A methionine lies at the heart of this site, presented by a helix of the target and surrounded by hydrophobic side chains of the binder. The target is an ECF-subfamily RNA polymerase sigma-70 factor from Bacillaceae, and its partner is a two-helix minibinder of 65 residues. All structures and outcomes here come from computational prediction, and none has been confirmed by experiment.

Target sequence: MDVIKEVKKARKGHKAAFEKLIFEHEKVMYRVAKSILKKDEDCADVIQEAIIKAFTNIQQLKEPHYFKTWLIRIVMNECYAVLRKRKKIIDIYELDSATEDSGYRSVELKLLFNQLPHNQAEILSLFYIKDLSIKEIAEILKIPENTAKTKIRRSRNYLRHLLTQKEGDSDWTSGRMK

Starting binder: MLSNFSVEELFGMIFILVILMEDVYENPDDGDNAKEILKELSEIFDKVLEAYSEKFKKEEEEEEQ

In silico complex, binder last:
Amino acid sequence: MDVIKEVKKARKGHKAAFEKLIFEHEKVMYRVAKSILKKDEDCADVIQEAIIKAFTNIQQLKEPHYFKTWLIRIVMNECYAVLRKRKKIIDIYELDSATEDSGYRSVELKLLFNQLPHNQAEILSLFYIKDLSIKEIAEILKIPENTAKTKIRRSRNYLRHLLTQKEGDSDWTSGRMK
Amino acid sequence: MLSNFSVEELFGMIFILVILMEDVYENPDDGDNAKEILKELSEIFDKVLEAYSEKFKKEEEEEEQ
Repeated sequence: MDVIKEVKKARKGHKAAFEKLIFEHEKVMYRVAKSILKKDEDCADVIQEAIIKAFTNIQQLKEPHYFKTWLIRIVMNECYAVLRKRKKIIDIYELDSATEDSGYRSVELKLLFNQLPHNQAEILSLFYIKDLSIKEIAEILKIPENTAKTKIRRSRNYLRHLLTQKEGDSDWTSGRMK
Repeated sequence: MLSNFSVEELFGMIFILVILMEDVYENPDDGDNAKEILKELSEIFDKVLEAYSEKFKKEEEEEEQ
């Protein structure tokens, strides 16, 4: 299947093209939902909601190459909405202390960030785990906001390189964004 | 090399790749080659998703035994 072609058709309202895209991706949608929610019975409702939202919003997707990532983001958002709702119910009846993030699982991010140099892990942790603005990060680190933005961008680029596992390449291969 | 990562580590990579790609997608006005960057990240994302799916399926089968 040519995913880009089917995305373009689905954006124009071709329901069959949208159905093909969902069928091709439903297994990965389920696995992502299961990783967050842990229970099979919770995953079906979340996936149905994600499909409805994808169907109603696909006409607004500007870049067809982004479709898969965009779809998985919708699934993640629905999962974390369920978890937030459950935490509210638990807090009403009884609670133990628990670490909370802003709708994302910080444990998975901590595992990945532990593979980074300390200064890069620190700024990415502040940005993605603590969910701080660039302004707040700049204040904490006592640096200008533009410097914090550049450090975040460079740390993201290093992380991208690590995920490709290219030997000897520590920064941009293009060099134009330094 | 992706085969060396746990399903949890692979999910973490998926999560950060989704965030990175969303940031590039939503903020294309900085003069970067956003489309080129998104294509590069998408290729990485596909590889991570494949490894994740394989590891997830293997662990799910082990749980059912």

The binder's first helix covers that methionine, the target's Met76, while its second runs past the target's Lys68 and Arg31. Each trial makes replacements in the template, the best binder so far, which is initially the starting design.

Trial 1 puts asparagine in place of Asp30, a loop residue with no steady target contact. Predicted affinity is far lower. Asparagine finds no partner either, so the contacts do not explain the loss.

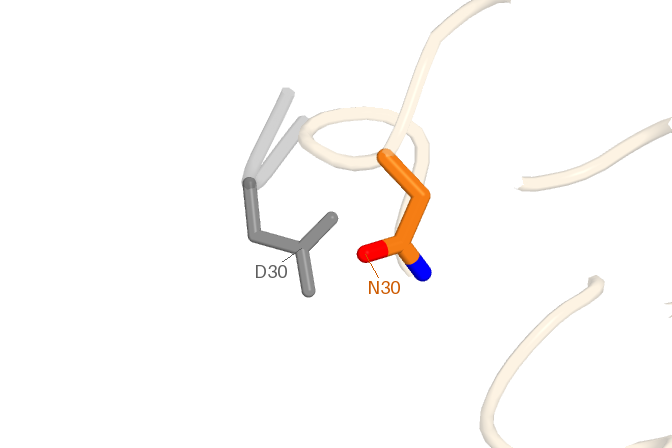
Asparagine in place of Asp30, with no target residue near enough to draw; close-ups show old side chains in gray, new ones in orange and target residues in blue. Dashes in these pictures mark polar contacts in a single prediction; a bond that most other predictions lack is treated as absent in the text.

Trial 2 combines leucine in place of Met1, leucine in place of Glu9 and serine in place of Phe56. Met1 has no regular partner, Glu9 grazes the target's Leu111, and Phe56 lies against its Arg31 and Lys34. The variant is predicted to bind far worse, and has no reliable pose. Losing a ring that covers the aliphatic stems of two basic residues is a plausible cause, though it is not tested alone.

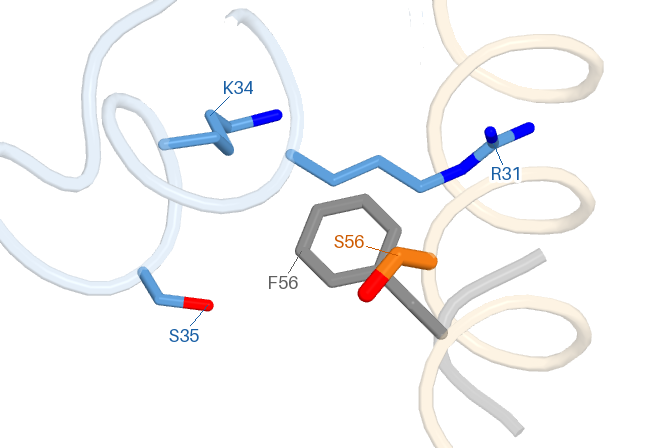
Serine in place of Phe56, beside the target's Arg31, Lys34 and Ser35.

Trial 3 tries tryptophan in place of Phe45, which rests on the target's Lys68, Thr69 and Ile72. This single replacement is predicted to impair binding severely. No dependable pose emerges, suggesting that the larger indole does not fit where the phenyl ring does.

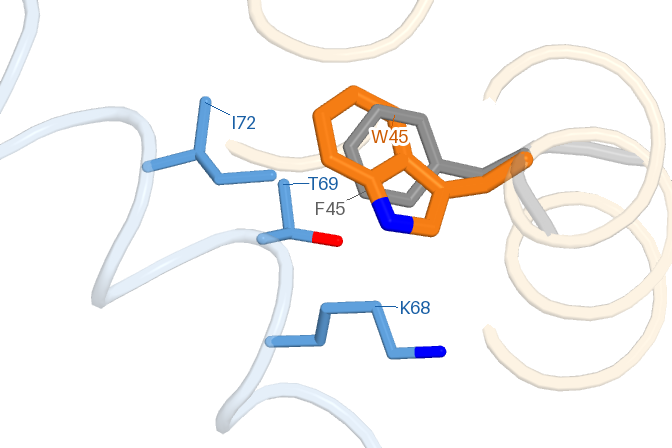
Tryptophan in place of Phe45, with the target's Lys68, Thr69 and Ile72.

Trial 4 has glycine in place of Phe5, glutamine in place of Glu9 and asparagine in place of Ser53. Phe5 lacks a steady contact, Glu9 brushes the target's Leu111, and Ser53 just reaches its Val28 and Arg31. The combination is much inferior by the score. Its placement is uncertain, and such faint original contacts offer no explanation.

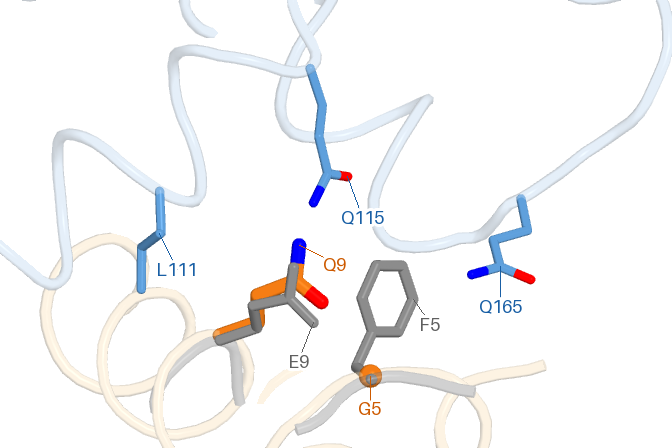
Glutamine in place of Glu9 and glycine in place of Phe5, near the target's Leu111, Gln115 and Gln165.

Trial 5 tests glycine in place of Glu9, removing the side chain that skims the target's Leu111. Predicted affinity is essentially unchanged, and the template stays. Glycine has no steady partner, while the binder's Met13 picks up the target's Trp172. The glutamate appears to contribute little.

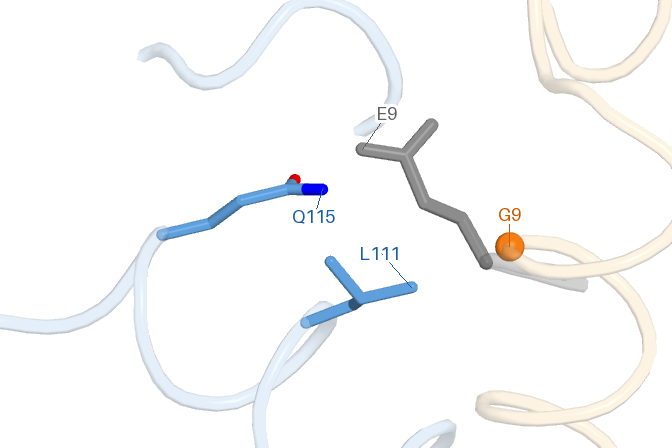
Glycine in place of Glu9, near the target's Leu111 and Gln115.

Trial 6 brings glutamine in place of Glu22, serine in place of Leu41 and methionine in place of Ile44. The original residues form a salt bridge with the target's Arg73 and touch its Arg160 and Thr164, respectively. Together the replacements are predicted to impair binding greatly, leaving no trustworthy pose. Reduced hydrophobic packing by the second helix may contribute, but the three effects cannot be separated.

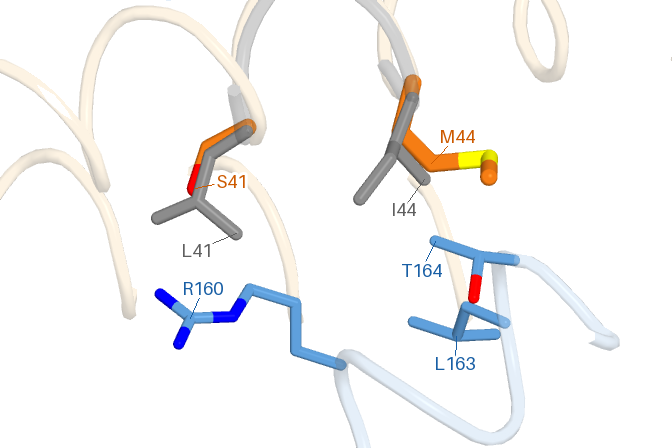
Serine in place of Leu41 and methionine in place of Ile44, with the target's Arg160, Leu163 and Thr164.

Trial 7 sets alanine in place of Leu2, arginine in place of Glu8 and tryptophan in place of Leu17. Leu2 has no steady partner, Glu8 lightly touches the target's Glu108, and Leu17 meets its Leu163. Predicted affinity falls steeply. Arg8 forms a salt bridge with the target's Glu108 and Ala2 grazes its Thr173, but Trp17 makes no lasting contact. The pose shifts, and the binder loses packing against the target's Arg73 and Val28. One new ion pair apparently cannot offset the disturbance.

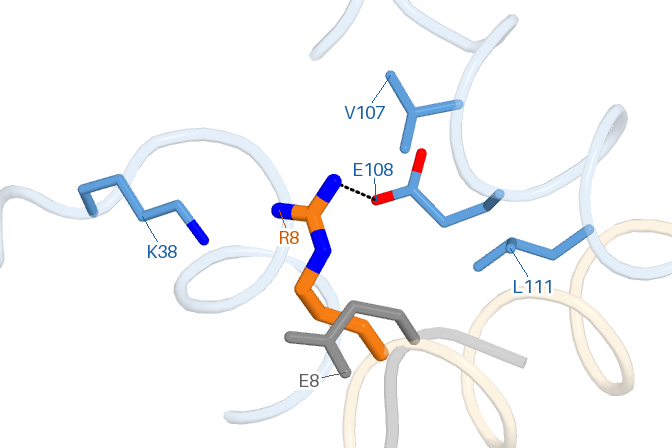
Arginine in place of Glu8, among the target's Lys38, Val107, Glu108 and Leu111.

Trial 8 pairs phenylalanine in place of Tyr25 with aspartate in place of Lys57. Tyr25 hydrogen-bonds to the backbone of the target's Lys62 and lies on its Glu63 and Tyr66, while Lys57 only brushes its Arg31. The pair is predicted to improve binding and enters the template. Phe25 gives up the hydrogen bond but sits against the target's Lys62 and Glu63. Asp57 forms a salt bridge with the target's Arg31, the binder's Ser53 hydrogen-bonds to the same arginine, and its Glu60 pairs with the target's Lys34. Turning like charges into opposite ones is the likelier source of the gain, although neither replacement is isolated.

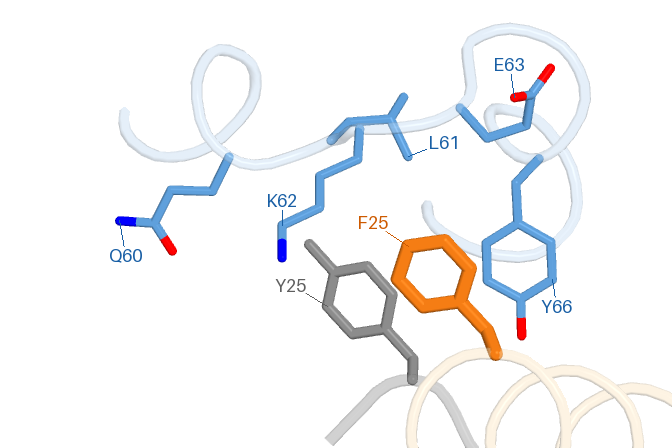
Phenylalanine in place of Tyr25, beside the target's Lys62, Glu63 and Tyr66.

Trial 9 introduces valine in place of Ile14, phenylalanine in place of Tyr52 and glutamate in place of Phe56. Ile14 grazes the target's Met76. Tyr52 hydrogen-bonds to the target's Ser35 and the backbone of its Arg31 and Val32, and Phe56 covers its Tyr30, Arg31 and Lys34. By the score, the variant is far inferior, and its pose is unresolved. The missing hydroxyl and ring may both matter; an acid near basic residues does not rescue this combination.

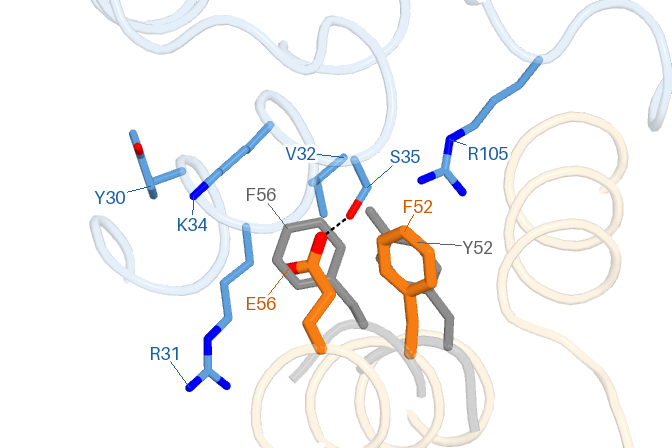
Phenylalanine in place of Tyr52 and glutamate in place of Phe56, with the target's Tyr30, Arg31, Val32, Lys34 and Ser35.

Trial 10 puts tyrosine in place of Gly31, a loop residue without a steady target contact. The variant is predicted to bind better and becomes the template. Tyr31 has no consistent partner either, and the binder shifts, losing packing against the target's Arg153, Arg156 and Arg160. The contacts do not account for the gain, though replacing a flexible glycine might restrain the loop.

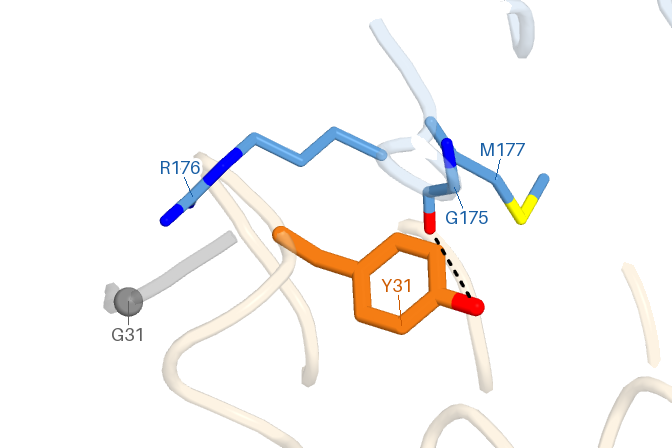
Tyrosine in place of Gly31, near the target's Gly175, Arg176 and Met177.

Trial 11 takes leucine in place of Phe15 and arginine in place of Phe25. Phe15 nestles among the target's Met76, Tyr80, Leu109 and Leu112, and Phe25 lies against its Lys62 and Glu63. Predicted affinity is much lower, with no settled pose. Two aromatic contacts are removed at once, so neither can be singled out.

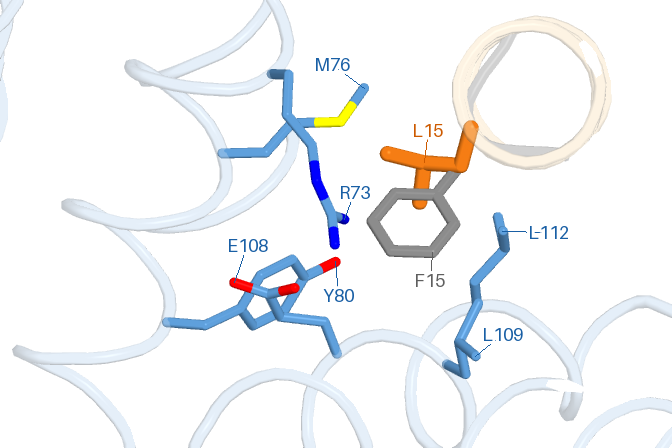
Leucine in place of Phe15, among the target's Met76, Tyr80, Leu109 and Leu112.

Trial 12 tries isoleucine in place of Leu20, which touches the target's Leu159. The two designs are about equal by the score, and leucine is kept. Ile20 has no steady contact. Elsewhere, the binder's Glu22 gains packing against the target's Arg73, and the binder's Phe45 takes over from its Val18 on the target's Thr69. These small changes may cancel.

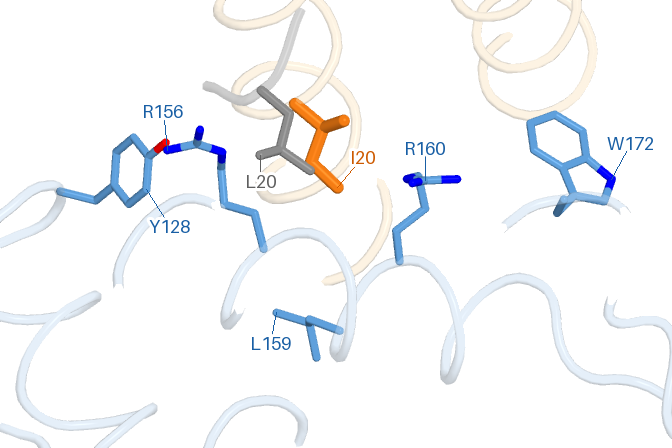
Isoleucine in place of Leu20, near the target's Tyr128, Arg156 and Leu159.

Trial 13 combines lysine in place of Phe15, leucine in place of Ile16 and tyrosine in place of Phe25. The two phenylalanines have the partners seen in trial 11, and Ile16 contacts the target's Leu112, Phe113, Leu116 and Leu159. The variant is predicted to bind about as well as the template, which stands. In a shifted pose, Lys15 retains only the target's Met76 and Leu16 meets its Leu162. Tyr25 recovers the hydrogen bond to the target's Lys62 and packs along its Leu61 to Glu63 and Tyr66, perhaps compensating. A ring at binder position 15 thus seems dispensable in some settings, which points some suspicion at the binder's Arg25 in trial 11.

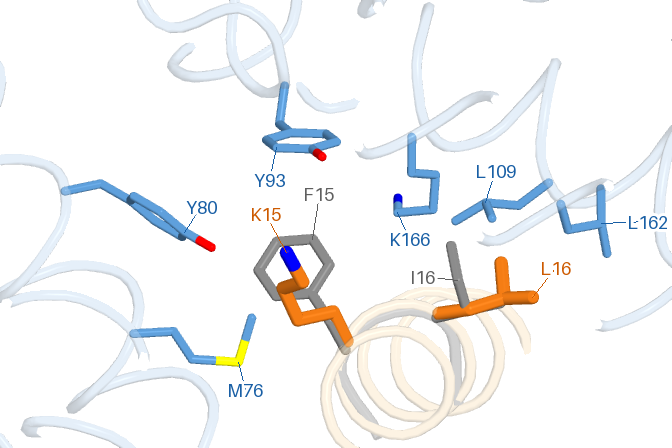
Lysine in place of Phe15 and leucine in place of Ile16, with the target's Met76, Tyr80, Leu109 and Leu162.

Trial 14 has leucine in place of Phe11, tyrosine in place of Asp23 and histidine in place of Asp57. Phe11 rests on the target's Val32, Ser35, Ile36 and Met76, Asp23 touches its Tyr128, and Asp57 pairs with its Arg31. These replacements are predicted to impair binding sharply, and no convincing pose remains. Shrinking a well-packed side chain or removing either acid could be responsible.

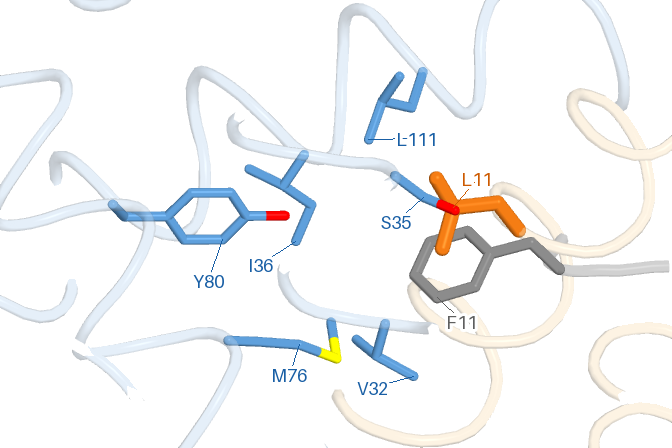
Leucine in place of Phe11, among the target's Val32, Ser35, Ile36 and Met76.

Trial 15 sets tyrosine in place of Ile14, at the edge of the target's Met76, and phenylalanine in place of Leu49, which fits among its Val28, Lys68 and Ile72. The design is predicted to bind much worse and cannot be placed reliably. Both replacements add bulk, so crowding is a reasonable inference, echoing trial 3.

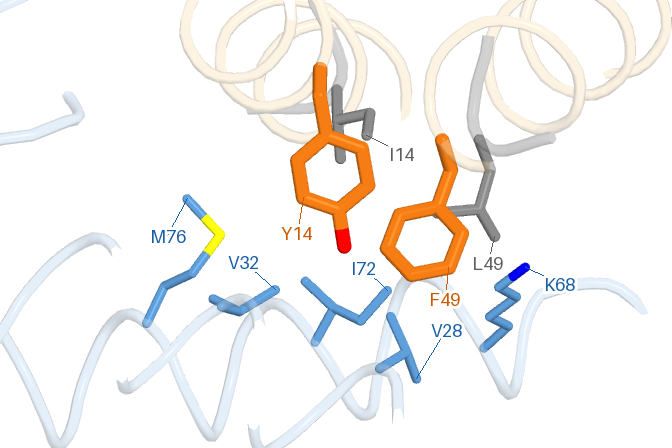
Tyrosine in place of Ile14 and phenylalanine in place of Leu49, with the target's Val28, Lys68, Ile72 and Met76.

Trial 16 brings glutamine in place of Glu9, alanine in place of Glu22 and tyrosine in place of Phe25. Glu9 now grazes the target's Gln115, Glu22 forms a salt bridge with its Arg73, and Phe25 touches its Lys62 and Glu63. Predicted affinity is higher, and all three are carried forward. Gln9 only brushes the target's Ala98 and Ser102, Ala22 tucks against its Arg73 and Tyr128, and Tyr25 regains the backbone hydrogen bond and broader packing.

As the pose shifts, the binder's Phe15 trades the target's Leu109 for Ser125, its Val18 gains the target's Met76 and Ile129, and its Phe11 leaves the target's Val32. The small alanine may let the helix settle differently, but credit belongs to the group. The result also suggests that Gln9 alone did not cause the loss in trial 4, nor the missing salt bridge alone that in trial 6.

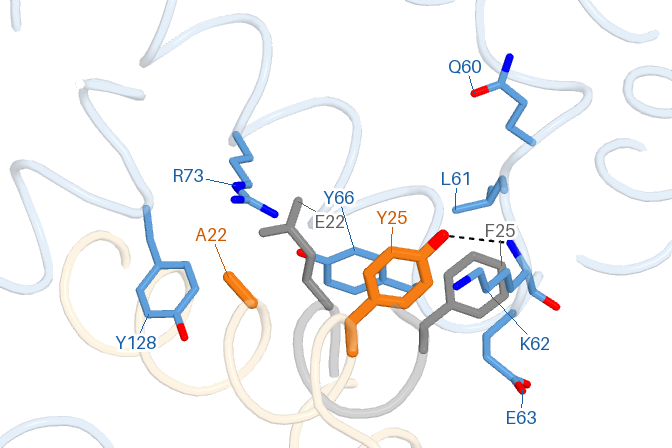
Tyrosine in place of Phe25 and alanine in place of Glu22, with the target's Lys62, Glu63, Tyr66, Arg73 and Tyr128.

This variant is the best overall, far superior to the start by the score, and its interface is predicted with confidence. It differs from the starting binder by Gln9, Ala22, Tyr31 and Asp57, with Tyr25 restored.

Final binder: MLSNFSVEQLFGMIFILVILMADVYENPDDYDNAKEILKELSEIFDKVLEAYSEKFDKEEEEEEQ

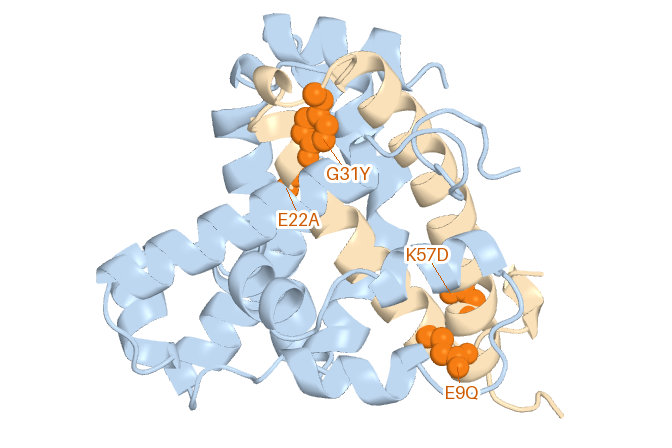
The final complex, with the target in pale blue, the binder in pale orange and side chains that differ from the start as orange spheres.

Against this target, the predictions favor a hydrophobic first helix, with the binder's Phe11, Phe15, Val18 and Ile19 spread over the target's Met76 and Ile129. They favor alanine at binder position 22, at least alongside Tyr25, whose ring and hydroxyl engage the target's loop around Lys62. On the second helix, they favor keeping Phe45 and Leu49 at their present size, with Tyr52 for hydrogen bonds and Phe56 for packing near the target's Arg31.

Around this core, the modelled interface matches acids to the target's bases: binder Asp57 to Arg31, Glu60 to Lys34, Asp46 to Lys68, Glu26 to Arg73, and Asp23 to Arg156 and Arg160. The binder's loop is best left with Asp30 and Tyr31, both of which reach the target's Arg160 in the final model. The clearest replacements to avoid are tryptophan at position 45 and asparagine at 30. Added bulk at 14 and 49, and loss of the hydroxyl at 52 or the ring at 56, are also disfavored by the predictions, though only in combination with other replacements.